# Changing a minibinder against ParB

The binder covered an aromatic-rich surface of the chromosome partitioning protein ParB from Eubacteriales, formed by helices, loops and strands and bordered by glutamates. It was a helical design of 65 residues.

Target sequence: MDKRGFTWLDASQIQPSQFYINREKLKALEEGFDPKLFEPIPVKHMGQRLVMTDGHTRACYLILEGYRSIPVIEETADLNWEAYRINVKDCQRRGVLSALDLPACIVSPKVFKERWDSYCDEVQSLVDASPSASVAASSYTPG

Starting binder: MSEYEEFQRREYEKFRPKFKALLKAYLAGERKLTAKEDKNLRNFADAVVTQQDEEMAELMEEFLK

Structure prediction before any mutation:
Amino acid sequence: MDKRGFTWLDASQIQPSQFYINREKLKALEEGFDPKLFEPIPVKHMGQRLVMTDGHTRACYLILEGYRSIPVIEETADLNWEAYRINVKDCQRRGVLSALDLPACIVSPKVFKERWDSYCDEVQSLVDASPSASVAASSYTPG
Amino acid sequence: MSEYEEFQRREYEKFRPKFKALLKAYLAGERKLTAKEDKNLRNFADAVVTQQDEEMAELMEEFLK
């Protein structure tokens, strides 16, 4: 990992693709010295938005600690972009419009498991039902 | 100093007092470490080197023996 040379972007410019943050995972970052804290947040250009593909808990931690910009890196994996597009629309409908909104998304571990897992299954079912869905891009991993 | 380096330093300074106190208590025989605490200290050891923190480096060398 390149410890220098990451781009730092204003958190207001970065669109989440998740609207639940697991409180237990967040607490682990707050209390332990987890090396992944220092990894940049992967982002992908999707239309007019720069969308987070992973690292929502890390971004949430950074906002809570008072950071106003976050380190990013271009997402290079070929992910399930149809699913991400749905995730982003649902974030926007819920008022999750930038990384600054992530602290309001914190839920208990039980709620996260019950609601986020079900949501991801539902999205995957919608994508699988689409005639034009790319099977090769089916690596759908929230957060 | 780069923005990334300032970030690393800020986070290091946030955790340093807690890990210094924990390490001193363990080395003095005043408490045991949980598996999680041991892992966290080992992760922190890399940061001690990066930050060139000589005081903490001495404590870490004793811990890592």

All structures and outcomes here were computed, and none was checked by experiment. Each step made changes to the parent, the best binder up to that point. Binder positions 3 to 19 lay in its first helix, 36 to 47 in its second and 60 in its third.

## Step 1

The changes were p.Tyr4Met and p.Lys36Tyr. Tyr4 had touched target Lys3, Phe6 and Phe38, hydrogen-bonding to the Phe38 backbone; Lys36 had no lasting contact. Predicted binding was improved, and the variant became the parent.

Met4 lay against target Phe6, Trp8, Phe38 and Pro71, while Tyr36 bonded to the target's Ala28 backbone. Flexible methionine may have fitted better among the rings, though either change could have contributed.

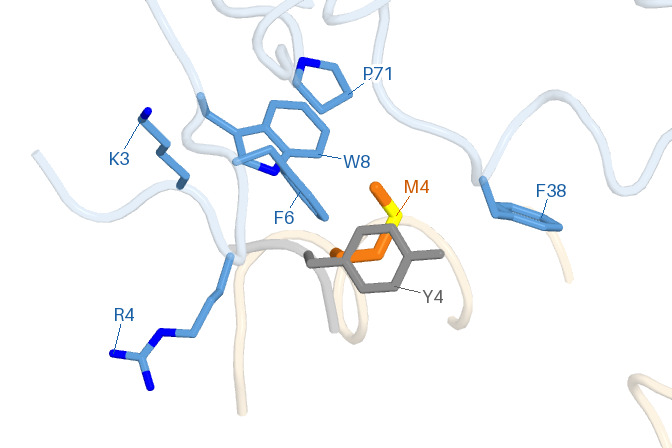
p.Tyr4Met near target Phe6, Trp8, Phe38 and Pro71, with the old side chain gray, the new one orange and target residues blue. Here and below, any dashes link polar atoms that lie close in one sampled model; the text counts only contacts that most of the models share.

## Step 2

This step combined p.Glu11Tyr, p.Phe15Asn and p.Phe44Ile. Glu11 had touched target Phe38 and bonded to Tyr61, Phe15 had covered target Glu30 through Phe33, and Phe44 had met target Phe33. The variant ranked far worse.

It could not be placed reliably. Removing both rings around target Phe33 may have cost nonpolar contact, and Tyr11 may have been too bulky.

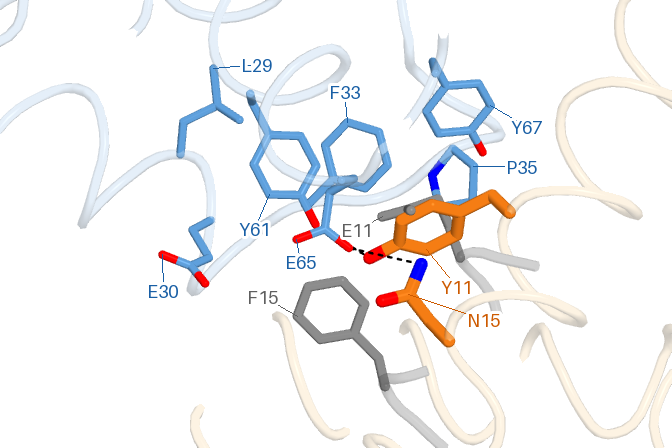
p.Glu11Tyr and p.Phe15Asn near target Phe33, Tyr61 and Glu65.

## Step 3

Next came p.Met4Leu and p.Tyr12Leu. Met4 had occupied the target's Phe6, Trp8 and Phe38 cluster, whereas Tyr12 only grazed target Phe33. A large predicted loss followed.

The binding mode became uncertain. Branched leucine perhaps fitted the cluster less well, but Tyr12 may also have mattered.

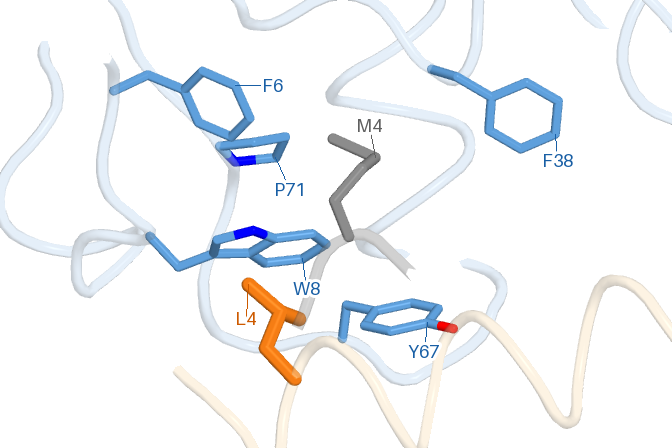
p.Met4Leu overlaid on the parent's pose, near target Phe6, Trp8 and Phe38.

## Step 4

In p.Arg10Leu and p.Lys14Tyr, both old residues were basic. Arg10 had hydrogen-bonded to target Tyr67 and the Glu65 backbone; Lys14 had bonded to target Tyr61 and formed a salt bridge with Glu65. Predicted binding was sharply reduced.

No dependable complex emerged, plausibly because neither replacement offered positive charge to this acidic edge.

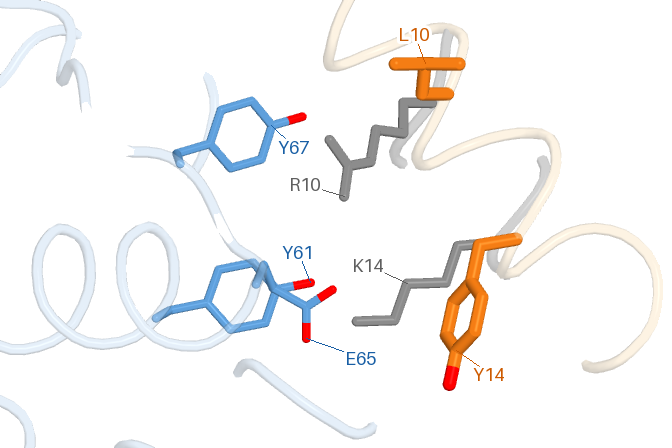
p.Arg10Leu and p.Lys14Tyr overlaid on the parent's pose, near target Tyr61, Glu65 and Tyr67.

## Step 5

The changes were p.Phe15Met, p.Lys18Ala and p.Tyr36Leu. Phe15 had covered target Glu30 through Phe33, while Lys18 and Tyr36 had bonded to the backbone of target Glu31 and Ala28, respectively. The combination ranked much worse.

Its placement was unresolved. Losing a flat ring and hydrogen-bonding side chains together probably loosened the hold on this stretch.

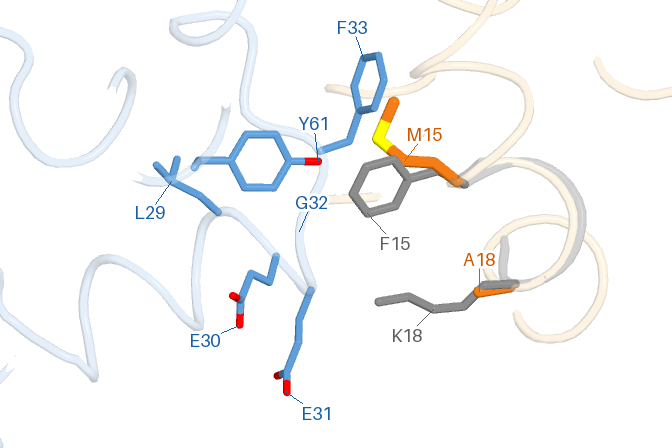
p.Phe15Met and p.Lys18Ala overlaid on the parent's pose, near target Glu30 through Phe33.

## Step 6

Here p.Phe19Ser accompanied p.Asn43Gly. Phe19 had rested on target Phe33; Asn43 had bonded to that residue's backbone and touched target Pro35. The pair was predicted to weaken binding.

Ser19 made no stable contact, and Gly43 only brushed target Phe33 and Pro35. Besides giving up contact, glycine may have destabilized the second helix.

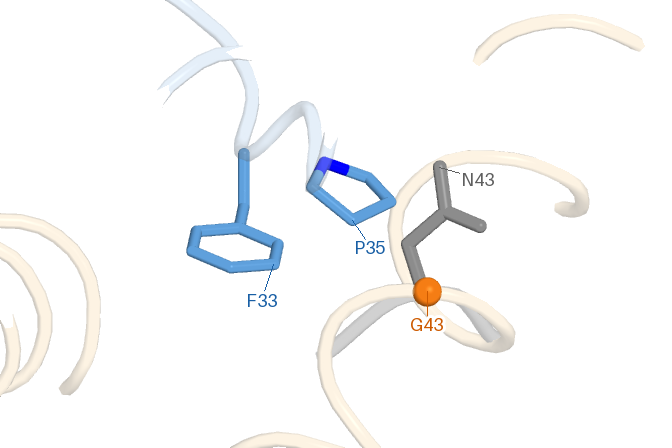
p.Asn43Gly near target Phe33 and Pro35.

## Step 7

This step made p.Phe7Gly, p.Phe15Met and p.Phe44Leu. Phe7 had nestled among target Trp8, Leu37, Phe38, Leu62 and Tyr67, and the other rings had flanked target Phe33. The predicted loss was large.

No pose could be trusted. Glycine presumably left a hydrophobic site empty, although the other changes could have shared the blame.

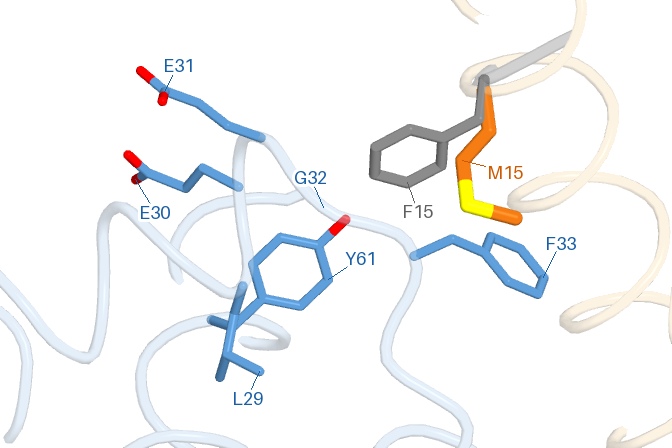
p.Phe15Met overlaid on the parent's pose, near target Glu30 through Phe33.

## Step 8

The changes were p.Lys14Asn and p.Phe19Ala. Lys14 had engaged target Tyr61 and Glu65, and Phe19 target Phe33. The variant ranked far below the parent.

Asn14 kept the hydrogen bond to target Tyr61 but lost the salt bridge, and Ala19 fell out of contact. Binder Arg10 and Lys18 also lost their bonds to target Tyr67 and Glu31, respectively. The charge at 14 may have mattered, though it was not tested alone.

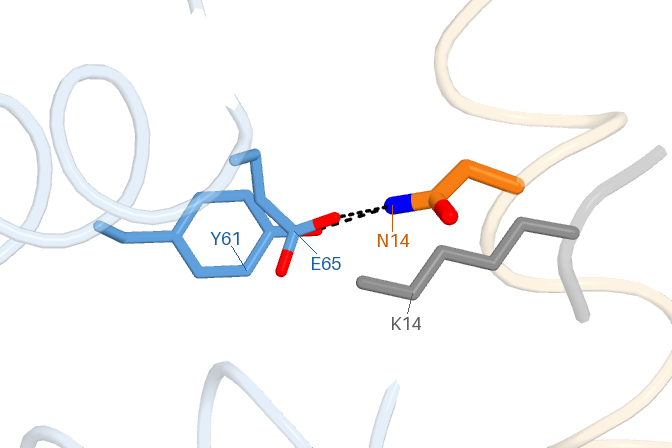
p.Lys14Asn near target Tyr61 and Glu65.

## Step 9

Next were p.Phe7Ile and p.Glu11Pro. Phe7 had filled the site between target Trp8 and Tyr67, and Glu11 had bonded to target Tyr61. Predicted binding was greatly reduced.

The binder had no convincing placement. Proline lacks the backbone hydrogen a helix needs and likely distorted the first helix, obscuring isoleucine's effect.

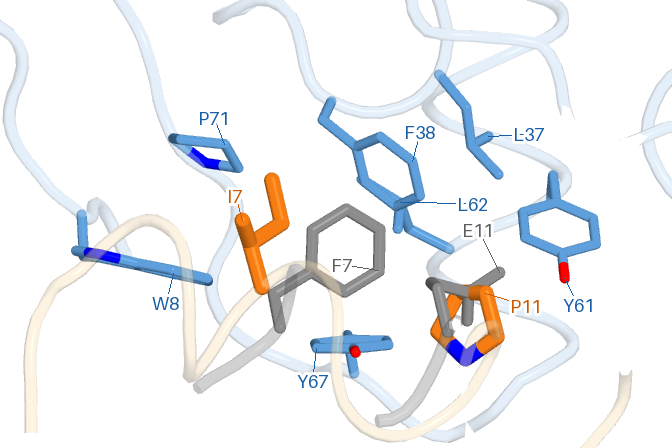
p.Phe7Ile and p.Glu11Pro near target Trp8, Phe38, Tyr61 and Tyr67.

## Step 10

This step joined p.Phe7Leu, p.Gln8Lys and p.Lys14Ala. Phe7 and Gln8 had both touched target Phe38, and Lys14 had paired with target Glu65. Together they were predicted to weaken binding greatly.

The pose was uncertain. Loss of the salt bridge again offered an explanation, as did a poorer fit by leucine.

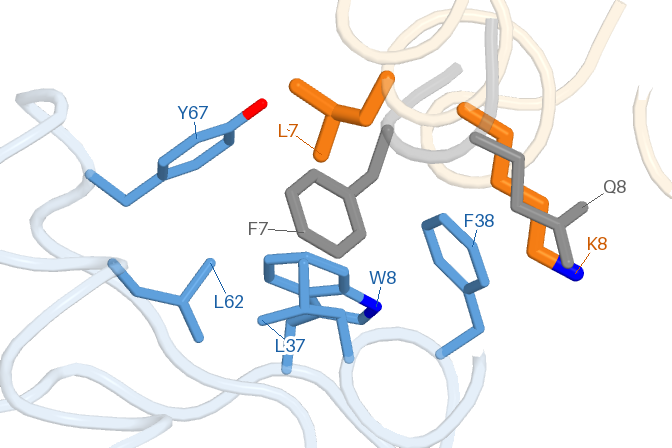
p.Phe7Leu and p.Gln8Lys overlaid on the parent's pose, near target Trp8, Phe38 and Tyr67.

## Step 11

The changes were p.Gln8Lys and p.Phe19Tyr. Gln8 had leaned on target Phe38, and Phe19 on target Phe33. A predicted gain made this the new parent.

Lys8 kept its contact. Tyr19 stayed against target Phe33 and added a hydrogen bond to its backbone, while binder Asn43 lost its own bond there. Binder Lys14 also reached the target's Glu30 backbone. These shifts did not reveal which change helped.

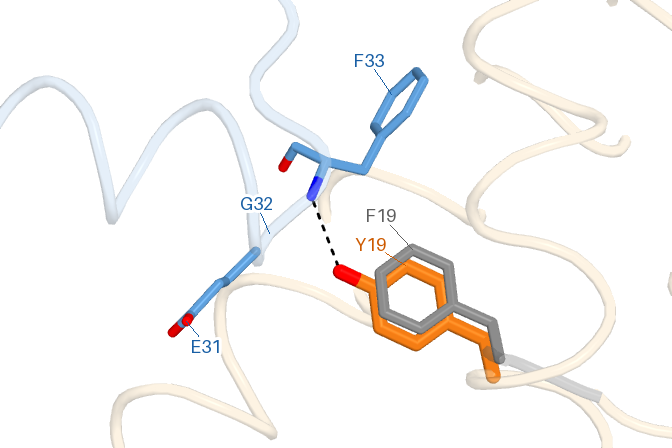
p.Phe19Tyr near target Glu31, Gly32 and Phe33.

## Step 12

Here p.Tyr19Phe came with p.Phe44Glu. Both old rings had touched target Phe33, with Tyr19 also bonding to its backbone. The ranking was far worse.

No reliable pose was found. Earlier parents had tolerated Phe19, so the likelier cause was placing charged Glu44 against the target's nonpolar ring.

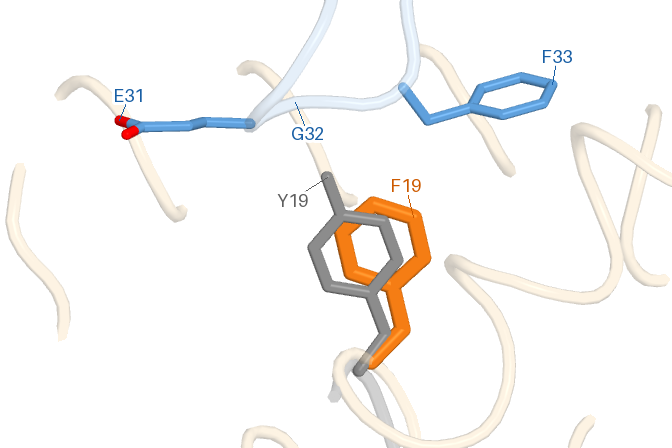
p.Tyr19Phe overlaid on the parent's pose, near target Glu31, Gly32 and Phe33.

## Step 13

This step paired p.Glu11Met with p.Asn40Asp. Glu11 had touched target Leu37 and Phe38 and bonded to Tyr61, close to the like charge of Glu65. Asn40 had skimmed target Gly32 and Phe33. Predicted binding was reduced.

Met11 retained the nonpolar contacts but not the hydrogen bond, and Asp40 remained marginal. The lost bond, or the new acid near a glutamate-rich stretch, may have outweighed any relief from repulsion.

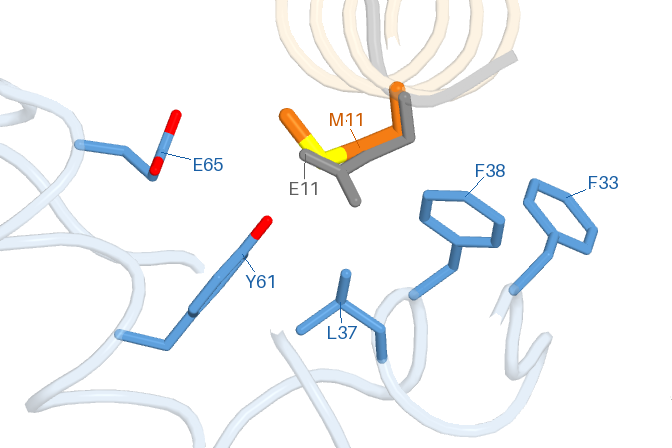
p.Glu11Met near target Leu37, Phe38, Tyr61 and Glu65.

## Step 14

The changes were p.Phe7Met, p.Glu11Gln and p.Met60Ile. Phe7 had filled its hydrophobic site, Glu11 had bonded to target Tyr61 near Glu65, and Met60 had no regular target contact. The set was predicted to strengthen binding and became the parent.

Met7 touched target Trp8, Phe38, Leu62 and Tyr67, though not Leu37. Gln11 kept its predecessor's hydrogen bond and packing and also reached target Phe33; Ile60 stayed off the interface. Removing the charge while preserving the bond plausibly helped, but no change was isolated.

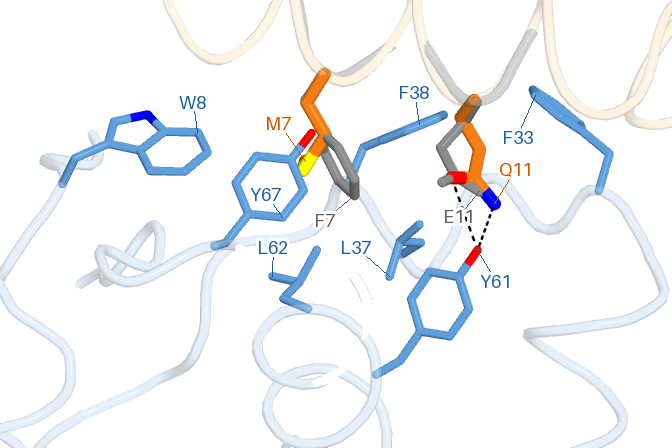
p.Phe7Met and p.Glu11Gln near target Trp8, Phe33, Phe38, Tyr61 and Tyr67.

## Step 15

Next came p.Met7Val, p.Gln11Val and p.Lys14Glu. Met7 had reached target Leu62, Gln11 had bonded to target Tyr61, and Lys14 had paired with target Glu65. The result was a steep predicted loss.

The complex was poorly defined. The valines were probably too short, and Glu14 would have turned attraction into repulsion.

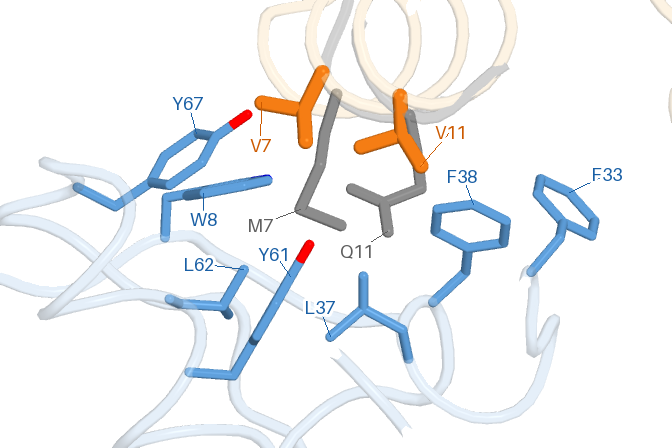
p.Met7Val and p.Gln11Val overlaid on the parent's pose, near target Phe38, Tyr61 and Leu62.

## Step 16

This step made p.Glu3Gln and p.Asn43Pro. Glu3 had touched target Trp8, and Asn43 target Pro35. The variant ranked worse.

Both contacts survived, although binder Arg10 lost its bond to target Tyr67. The contacts explained little; proline may have strained the second helix.

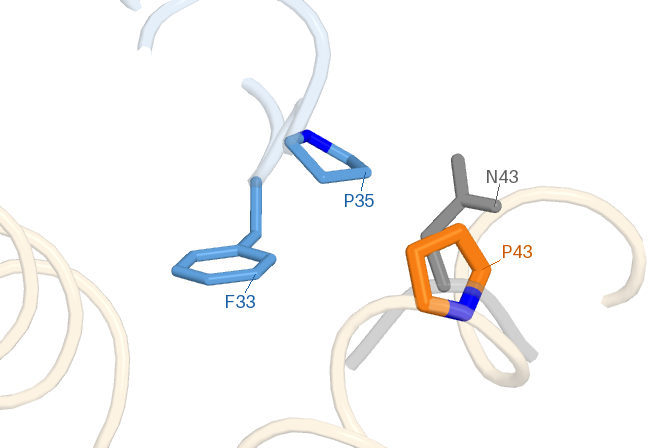
p.Asn43Pro near target Phe33 and Pro35.

## Step 17

The changes were p.Met7Lys and p.Arg10Lys. Met7 had sat among nonpolar target side chains, and Arg10 had bonded to target Tyr67 and the Glu65 backbone. Predicted binding was heavily reduced.

No credible pose remained. Lys7 would have buried a charge, and Lys10 may have been unable to reproduce arginine's hydrogen bonds.

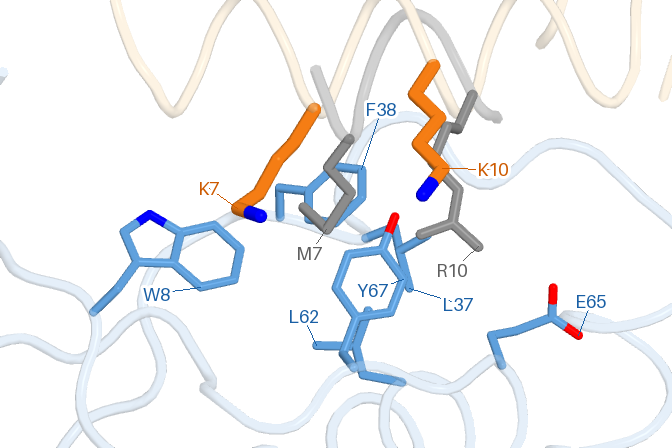
p.Met7Lys and p.Arg10Lys near target Trp8, Phe38, Glu65 and Tyr67.

## Step 18

Here p.Glu3Asp accompanied p.Tyr19Ala. Glu3 had touched target Trp8, and Tyr19 had lain against target Phe33 and bonded to its backbone. Predicted binding was essentially unchanged, and the parent was kept.

Asp3 retained its contact, whereas Ala19 had none. Binder Tyr36 and Asn40 gained contacts around target Ala28 and Gly32, perhaps compensating. A ring at 19 thus seemed dispensable here, pointing suspicion at the accompanying changes in steps 6 and 8.

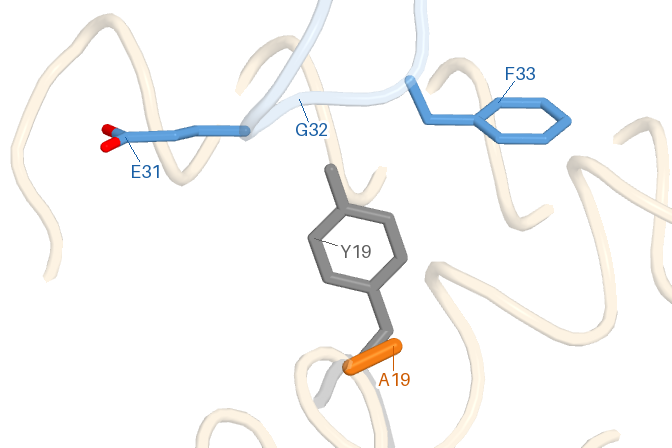
p.Tyr19Ala near target Glu31, Gly32 and Phe33.

## The final design

The best design came from step 14. It ranked far better than the start, with a confidently predicted interface, and carried p.Tyr4Met, p.Phe7Met, p.Gln8Lys, p.Glu11Gln, p.Phe19Tyr, p.Lys36Tyr and p.Met60Ile.

Final binder: MSEMEEMKRRQYEKFRPKYKALLKAYLAGERKLTAYEDKNLRNFADAVVTQQDEEMAELIEEFLK

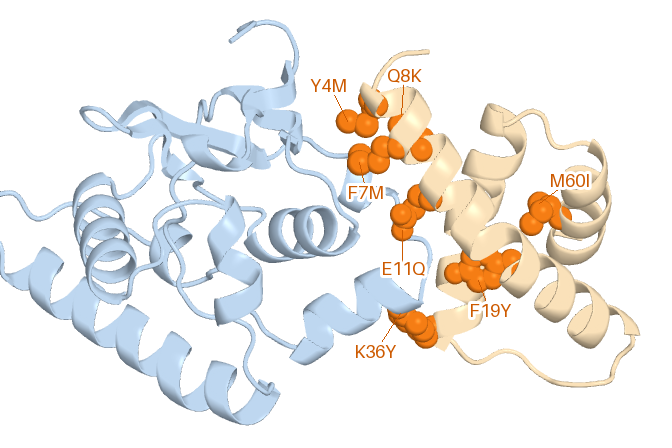
The final complex, with the target pale blue, the binder pale orange and side chains that differ from the start as orange spheres.

## What the target wants

Because changes always came in groups, these preferences were inferred. The predictions favored a first helix with long, flexible nonpolar side chains, Met4 and Met7, in the target's aromatic patch around Trp8 and Phe38. At binder position 11 they favored a neutral hydrogen-bonding partner for target Tyr61, such as glutamine. Binder Arg10 and Lys14 suited the edge formed by target Tyr61, Glu65 and Tyr67, and binder Phe15 and Phe44 suited target Phe33. Binder positions 3, 8 and 19 appeared more forgiving.

The predictions disfavored variants with short, branched aliphatic or charged side chains at binder position 7, no positive charge at 14, no ring at 15 or 44, or glycine or proline introduced into the contacting helices.